The target is mRNA interferase: MTRGEIWWVDFGLAYGSMTQGRRPAIIVQNDNFNASRIMTTVVVPLTTNLILADYKDNLLLEKSVTKLFKDSVALIPQVGSVDKSCLIEKVSKLSPAKMLEISSALSDLLSI

The starting design was a 91-residue minibinder: GVEVDATLDKNGNVEAYVIYNGDDGFEVYGSLEKQGDIYVFFARITDKNGDKAYAFQEFRDADEVKKFLEEAEKPEEKVALYVILEALKLQ

Here is the predicted structure of the unmutated complex.
Amino acid sequence: MTRGEIWWVDFGLAYGSMTQGRRPAIIVQNDNFNASRIMTTVVVPLTTNLILADYKDNLLLEKSVTKLFKDSVALIPQVGSVDKSCLIEKVSKLSPAKMLEISSALSDLLSI
Amino acid sequence: GVEVDATLDKNGNVEAYVIYNGDDGFEVYGSLEKQGDIYVFFARITDKNGDKAYAFQEFRDADEVKKFLEEAEKPEEKVALYVILEALKLQ
Repeated sequence: MTRGEIWWVDFGLAYGSMTQGRRPAIIVQNDNFNASRIMTTVVVPLTTNLILADYKDNLLLEKSVTKLFKDSVALIPQVGSVDKSCLIEKVSKLSPAKMLEISSALSDLLSI
Repeated sequence: GVEVDATLDKNGNVEAYVIYNGDDGFEVYGSLEKQGDIYVFFARITDKNGDKAYAFQEFRDADEVKKFLEEAEKPEEKVALYVILEALKLQ
């Protein structure tokens, strides 16, 4: 898998407000790390609750961009690591232009 | 015809495999997973050429599922969700 791909991911059991269960997510980890022996990658989960696109740093992703049947929102503040074995199936890959938007939102979130 | 294989686990999650035979036949894998107070629908639709399409939708209740079915643009998406709903007895 590579940065910018959307995968169906099993987040497993959750504690508190953590992402749980299965849902699509965007791979945002650097590809040198994705190709390495590190057992984890970093993802941003998606939701179809479009009201959340109005929250700071969240990004609306149109269905034509994700190749999913409905528009979705990238939940930037929910960025987190998963074991690579949690990646079930590749759905699509985002354009470089969209990934620049994702990167900008992540930089703002992380103050970098 | 339509061939359906669906299972319901103890947590109320449903997975279904649907084979729709005919000139415009397709295969659907679908799941409806309860995640807290919502249900998460996922489907992979494979046409006769092996081309795949994917659906993802969250539902807060059965009324939202009915709205999704009324608004769905693709017949194969409706079929997959209908079969999952039959397995859950949400109609």

All structures and outcomes here were predicted rather than measured, and real binding may differ.

## Step 1: Ile45→Leu

Ile45→Leu, in the binder's fourth strand, was predicted to be harmless but no improvement, so the starting design stayed. Isoleucine had rested against target Phe69, whereas leucine made no lasting contact. Binder Gln57 meanwhile settled against target Lys70, which may have offset the loss.

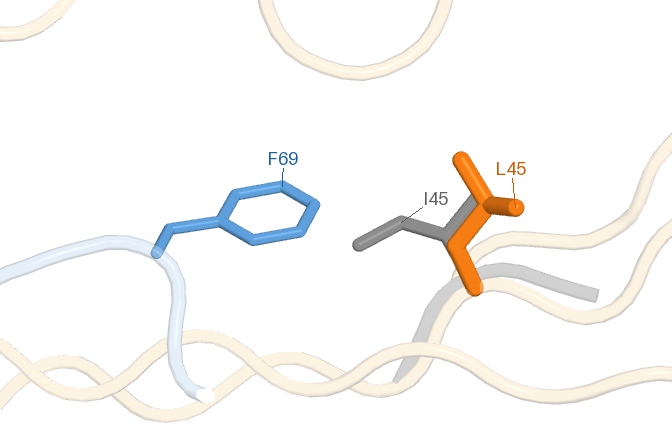
Ile45→Leu beside target Phe69, with the old side chain in gray, the new one in orange and the target in blue. Dashes in these pictures mark polar contacts in a single prediction; the discussion ignores those that don't recur across predictions.

## Step 2: Glu58→His and Lys74→Tyr

Glu58→His in strand 5, combined with Lys74→Tyr in a loop, was predicted to impair binding severely. Binder Glu58 had formed a salt bridge with target Arg23 and hydrogen bonds with target Thr47 and Thr48, while binder Lys74 only grazed target Phe69. The variant could not be placed reliably on the target. Histidine lacks the negative charge that suits an arginine partner, making it the likelier cause, though neither mutation was tested alone.

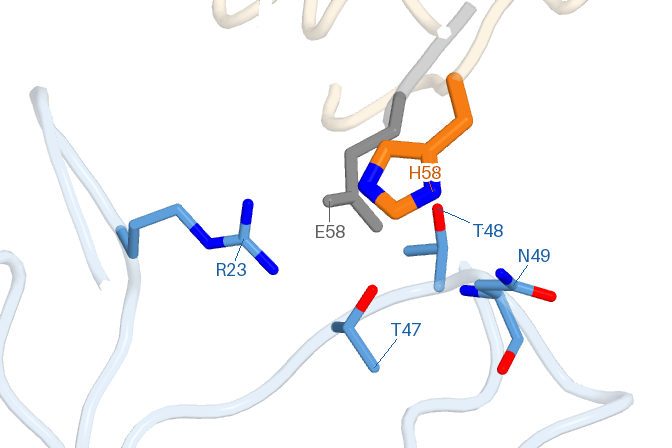
Glu58→His with target Arg23, Thr47, Thr48 and Asn49.

## Step 3: Phe42→Asp and Tyr54→Phe

Phe42→Asp and Tyr54→Phe, in strands 4 and 5, together scored far below the starting design. Binder Phe42 had lain against target Trp8, and binder Tyr54 had touched target Val91 and hydrogen-bonded to target Glu89 and the Phe69 backbone. No trustworthy complex emerged. Putting a charge beside tryptophan or removing the tyrosine hydroxyl could each have contributed.

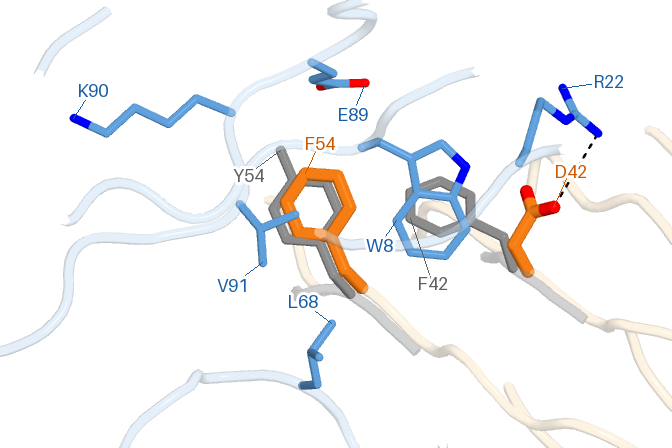
Phe42→Asp and Tyr54→Phe among target residues including Trp8, Glu89 and Val91.

## Step 4: Glu73→Asp

The loop mutation Glu73→Asp left predicted affinity about the same and was not kept. Glutamate had formed a salt bridge with target Lys63, which the shorter aspartate did not maintain. That pairing was probably worth little, as is common for salt bridges exposed to water.

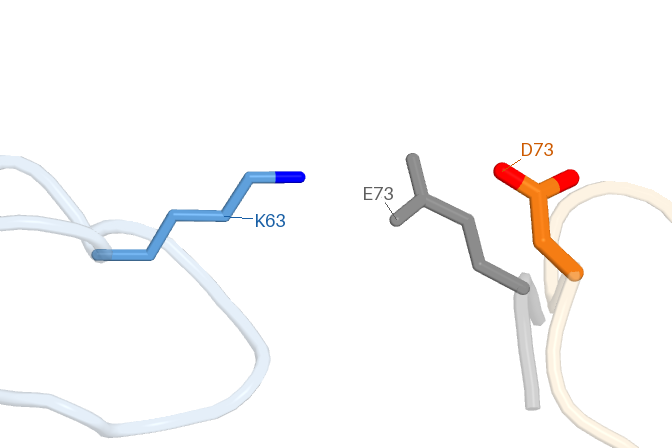
Glu73→Asp near target Lys63.

## Step 5: Phe56→Ile

With Phe56→Ile in strand 5, the binder was predicted to bind far more weakly. The phenyl ring had nestled among target Arg23, Pro24, Leu46, Thr47, Thr48 and Leu68, and the variant had no well-defined binding mode. Isoleucine is smaller and branches right next to the backbone, so its shape may fit this site poorly.

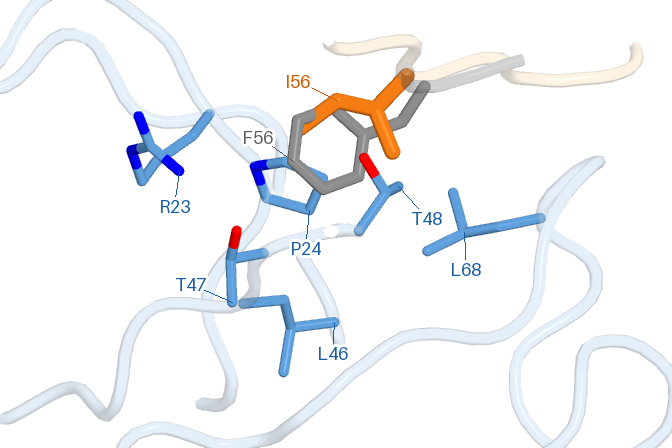
Phe56→Ile with target Arg23, Pro24, Leu46, Thr47, Thr48 and Leu68.

## Step 6: Glu33→Asp and Gln57→Tyr

Glu33→Asp in strand 3 and Gln57→Tyr in strand 5 were together predicted to improve binding, and both were carried forward in the best design so far. Like the glutamate, binder Asp33 held target Arg22 by a salt bridge and a hydrogen bond to its backbone. Binder Gln57 had only brushed target Thr48 and Lys70, whereas the tyrosine lay against target Phe69 and Lys70, both reasonable partners for a broad ring.

Binder Ala16, Tyr17 and Ser31 also picked up contacts with target Arg22, while binder Glu15 and Gln35 lost theirs. The gain could reflect this rearrangement, the new aromatic packing or both.

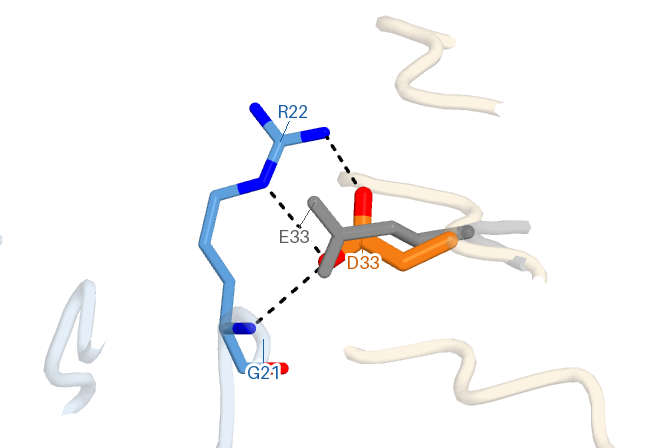
Glu33→Asp beside target Gly21 and Arg22.

## Step 7: Tyr29→Lys

Tyr29→Lys, in strand 3, scored above the step 6 design and became part of the best design so far. Tyrosine had leaned on target Trp8, which lysine hardly reached, so the local contacts do not explain the gain. Elsewhere, target Arg22 traded binder Ala16 and Tyr17 for hydrogen bonds with binder Asn13 and the backbone of Asn11. The benefit may therefore have been indirect.

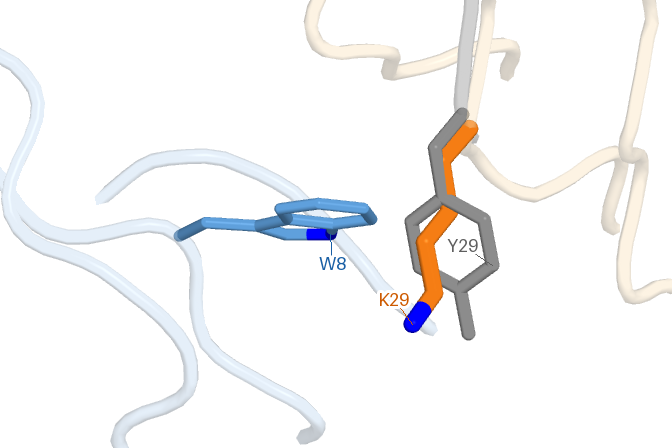
Tyr29→Lys next to target Trp8.

## Step 8: Lys34→Arg

Lys34→Arg, also in strand 3, was predicted to be harmful and was dropped. Neither side chain engaged the target consistently, and the charge was unchanged. However, binder Asn11 and Asn13 lost their hydrogen bonds to target Arg22, which returned to the backbone of binder Ala16. That shift might account for the decline, though its link to position 34 is unclear.

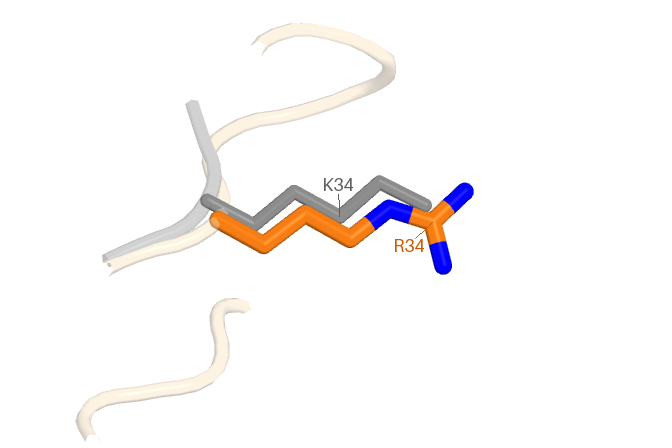
Lys34→Arg, with no target residue near enough to show.

## Step 9: Glu58→Asp

Predicted affinity was lower with Glu58→Asp, so glutamate stayed. Aspartate preserved the salt bridge to target Arg23 and the hydrogen bond to target Thr47, but bonded to target Thr48 through its own backbone instead of its side chain. Binder Gln35 gained a hydrogen bond to target Arg23. Charge alone seems insufficient at position 58, where glutamate's extra methylene probably lets it reach both threonines.

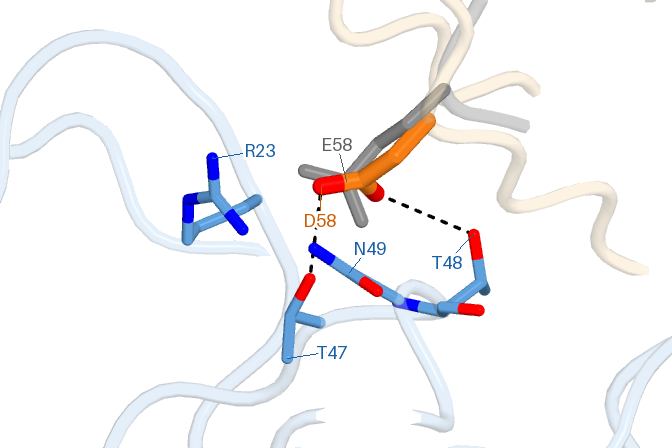
Glu58→Asp with target Arg23, Thr47, Thr48 and Asn49.

## Step 10: Ser31→Thr and Lys66→Tyr

Ser31→Thr in strand 3 and Lys66→Tyr in helix 1 scored about level with the best design so far, and neither was adopted. Threonine kept serine's contact with target Arg22 and also reached target Trp8, plausibly through its added methyl group. Binder position 66 had no lasting target contact either way. New hydrogen bonds from binder Gln35 to target Arg23 and the Gln20 backbone came with no net gain.

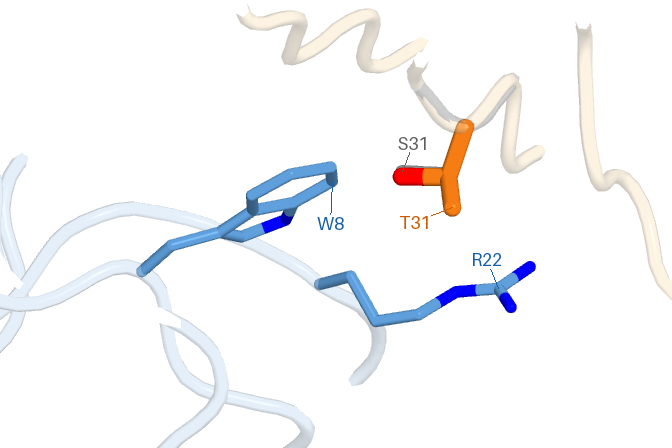
Ser31→Thr beside target Trp8 and Arg22.

## Step 11: Asn11→Trp

The loop mutation Asn11→Trp was predicted to impair binding and was discarded. The asparagine's backbone had hydrogen-bonded to target Arg22, while tryptophan found no stable partner. Even a backbone bond can depend on the side chain: asparagine readily adopts turn conformations that a bulky tryptophan may disfavor.

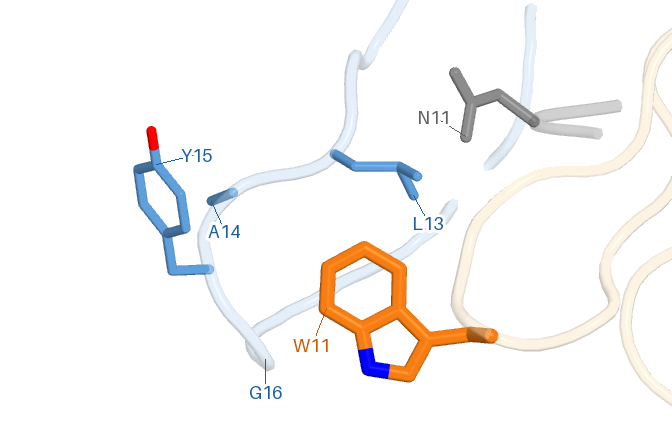
Asn11→Trp near target Leu13, Ala14, Tyr15 and Gly16, with the old binder overlaid on the new pose.

## Step 12: Gly25→Thr and Lys34→Arg

Pairing Gly25→Thr, in a loop, with Lys34→Arg was predicted to be harmless, though it earned no place in the design. Neither residue at binder position 25 held on to the target, and binder Arg34 only skimmed target Gln20. Unlike in step 8, binder Asn11 and Asn13 kept their bonds to target Arg22, and binder Gln35 gained one to target Arg23. This may be why the arginine was tolerated here.

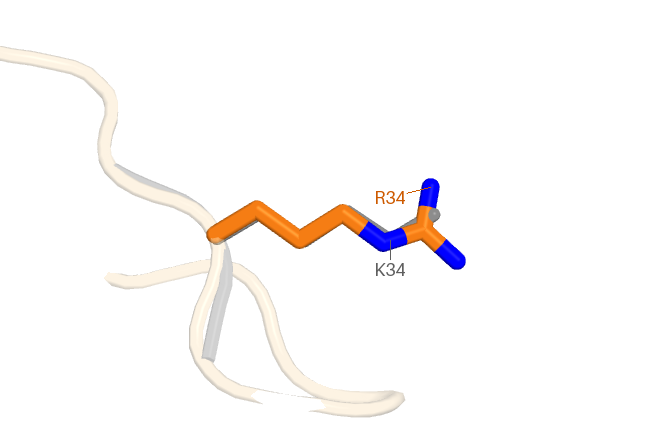
Lys34→Arg, with no target residue within drawing distance.

## Step 13: Glu77→Leu

Glu77→Leu, in helix 2, scored far below the best design so far. Both side chains touched target Phe69, so a more hydrophobic neighbor for that ring was not automatically better. Around target Arg22, contacts from binder Asn11, Asn13 and Ser31 gave way to those that binder Glu15 and Gln35 had made at the start. The binder may have shifted, but the contacts do not fully explain so large a drop.

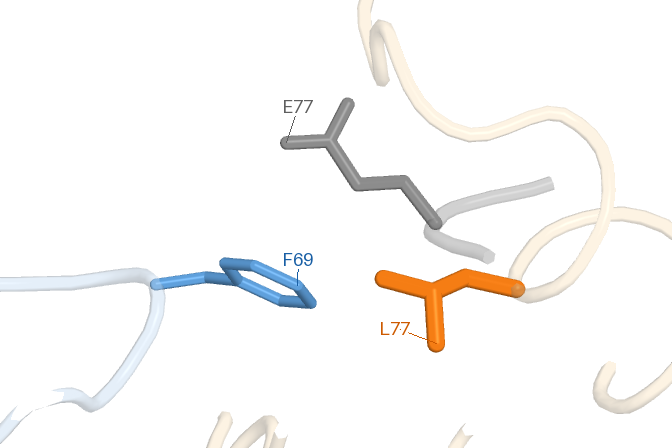
Glu77→Leu beside target Phe69, with the old binder overlaid on the new pose.

## Step 14: Lys66→Tyr

With Lys66→Tyr alone, the binder was predicted to bind more weakly, and lysine was retained. This helix position again made no persistent target contact. As in step 8, target Arg22 lost binder Asn11 and Asn13, this time meeting binder Ala16 and Tyr17. Comparison with step 10 suggests that Ser31→Thr had compensated for an indirect cost of the tyrosine.

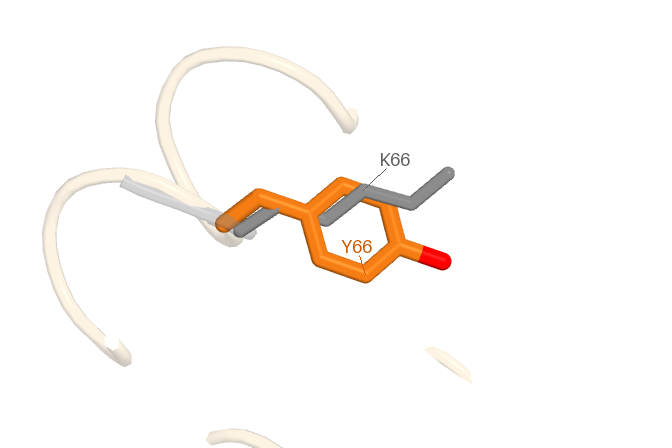
Lys66→Tyr, with no target residue close enough to appear.

## Step 15: Phe56→Leu and Phe68→Tyr

Phe56→Leu, together with Phe68→Tyr in helix 1, left predicted affinity essentially unchanged and was not carried forward. Leucine still met target Pro24, Thr47 and Thr48, but gave up target Arg23, Leu46 and Leu68. Either ring at binder position 68 merely grazed target Lys70, and binder Tyr54 regained its backbone hydrogen bond with target Phe69.

Set against isoleucine in step 5, this suggests that shape matters more than aromaticity at binder position 56, since leucine branches farther from the backbone. The second mutation and the changed background make that comparison tentative.

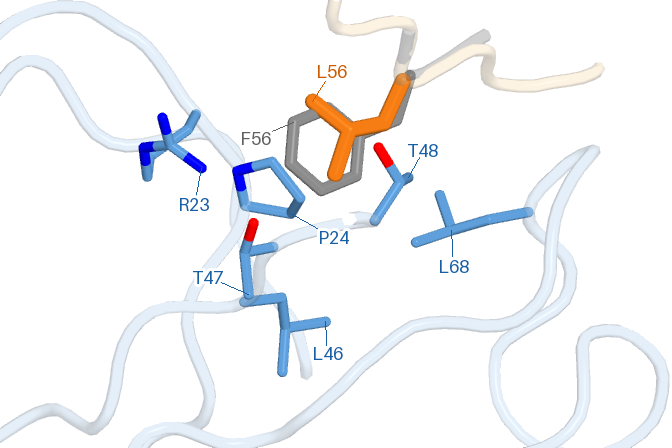
Phe56→Leu with target Arg23, Pro24, Leu46, Thr47, Thr48 and Leu68.

## Step 16: Phe42→Ala

Phe42→Ala was predicted to be very harmful. In the best design so far, this strand 4 ring spanned target Trp8, Pro24, Leu68 and Val91. Alanine touched only target Trp8 and Arg22, probably leaving much of that hydrophobic patch unfilled. Losing the ring could also have been enough to explain step 3.

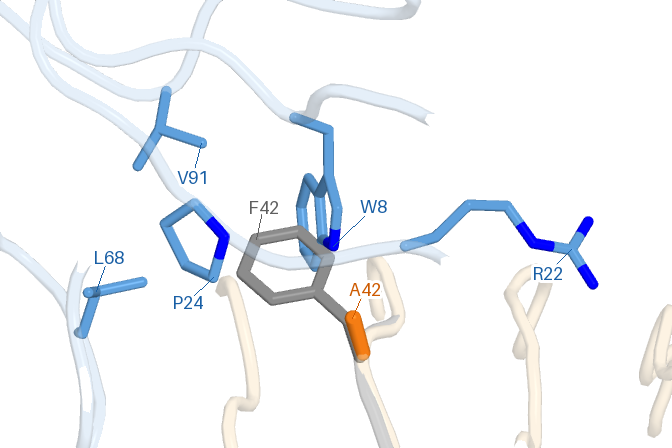
Phe42→Ala with target Trp8, Arg22, Pro24, Leu68 and Val91.

## Step 17: Glu58→Tyr and Ala80→Tyr

Predicted affinity was far lower when Glu58→Tyr was combined with Ala80→Tyr in helix 2. The variant had no dependable placement on the target. Tyrosine at binder position 58 cannot replace the salt bridge to target Arg23, consistent with step 2. Binder Ala80 had been just within reach of target Phe69, so crowding from a large ring there may also have contributed.

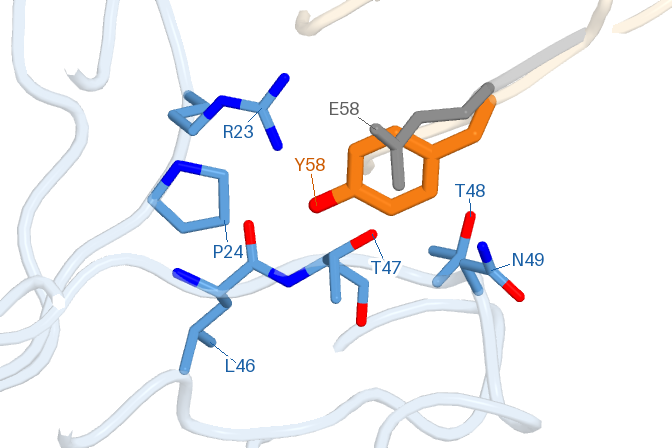
Glu58→Tyr near target Arg23, Thr47 and Thr48, with the variant overlaid on the earlier design's pose.

## Step 18: Ser31→Glu and Ile45→Met

Ser31→Glu and Ile45→Met, in strands 3 and 4, together scored below the best design so far. Where serine had simply touched target Arg22, glutamate added a salt bridge to it and a hydrogen bond to target Trp8. Methionine kept isoleucine's contact with target Phe69, and binder Glu77 gained a salt bridge to target Lys63.

However, binder Asn11, Asn13 and Asp33 all lost hydrogen bonds to target Arg22. The new carboxylate may have displaced a better arrangement, although a cost from methionine cannot be excluded.

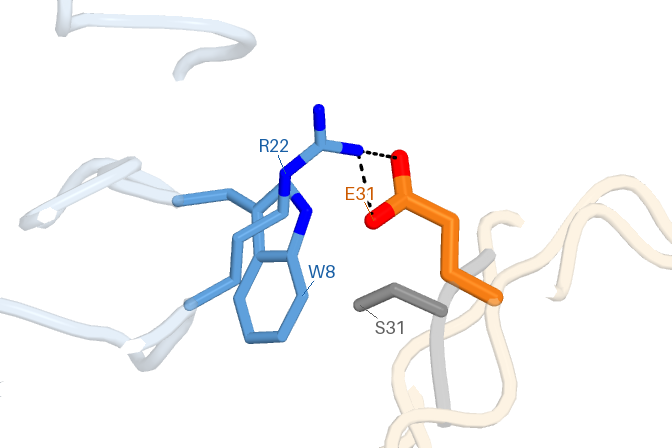
Ser31→Glu beside target Trp8 and Arg22.

## The final design and what the target wants

The best design overall came from step 7. It carried Tyr29→Lys, Glu33→Asp and Gln57→Tyr, scored far above the start and had a confidently predicted interface.

Its sequence was: GVEVDATLDKNGNVEAYVIYNGDDGFEVKGSLDKQGDIYVFFARITDKNGDKAYAFYEFRDADEVKKFLEEAEKPEEKVALYVILEALKLQ

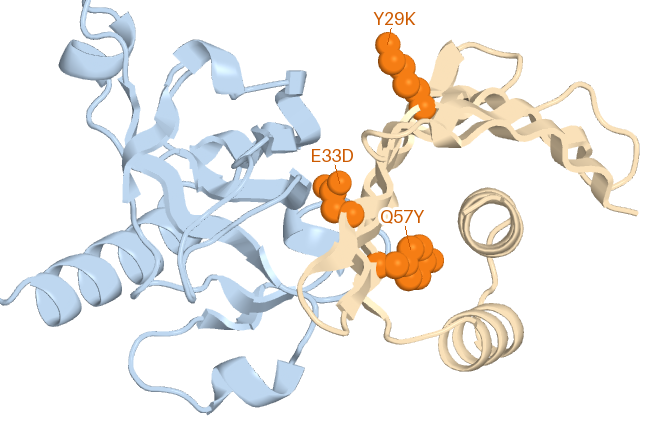
The final complex, with the target in pale blue, the binder in pale orange and the side chains changed from the start as orange spheres.

The predictions favor a binder sheet that combines hydrophobic packing with well-placed charges. Binder position 42 wants a large nonpolar side chain, here phenylalanine, to cover target Trp8, Pro24, Leu68 and Val91. Binder position 56 wants phenylalanine or possibly leucine, and position 58 wants glutamate, whose charge and length suit target Arg23, Thr47 and Thr48.

Around these, the favored design surrounded target Phe69 with binder Ile45, Ala53, Ala55, Tyr57, Glu76 and Glu77, and met target Glu89 with binder Arg44 and Tyr54. It held target Arg22 with the binder's small polar residues Asn11, Asn13, Ser31 and Asp33, and lysine was preferred to tyrosine at binder position 29.

In the binder, the predictions argue against a small residue at 42, isoleucine at 56, a shorter or uncharged residue at 58, leucine at 77 and tryptophan at 11. They also advise care at binder positions 34 and 66, where single mutations outside the interface rearranged the contacts around target Arg22 and lowered predicted affinity.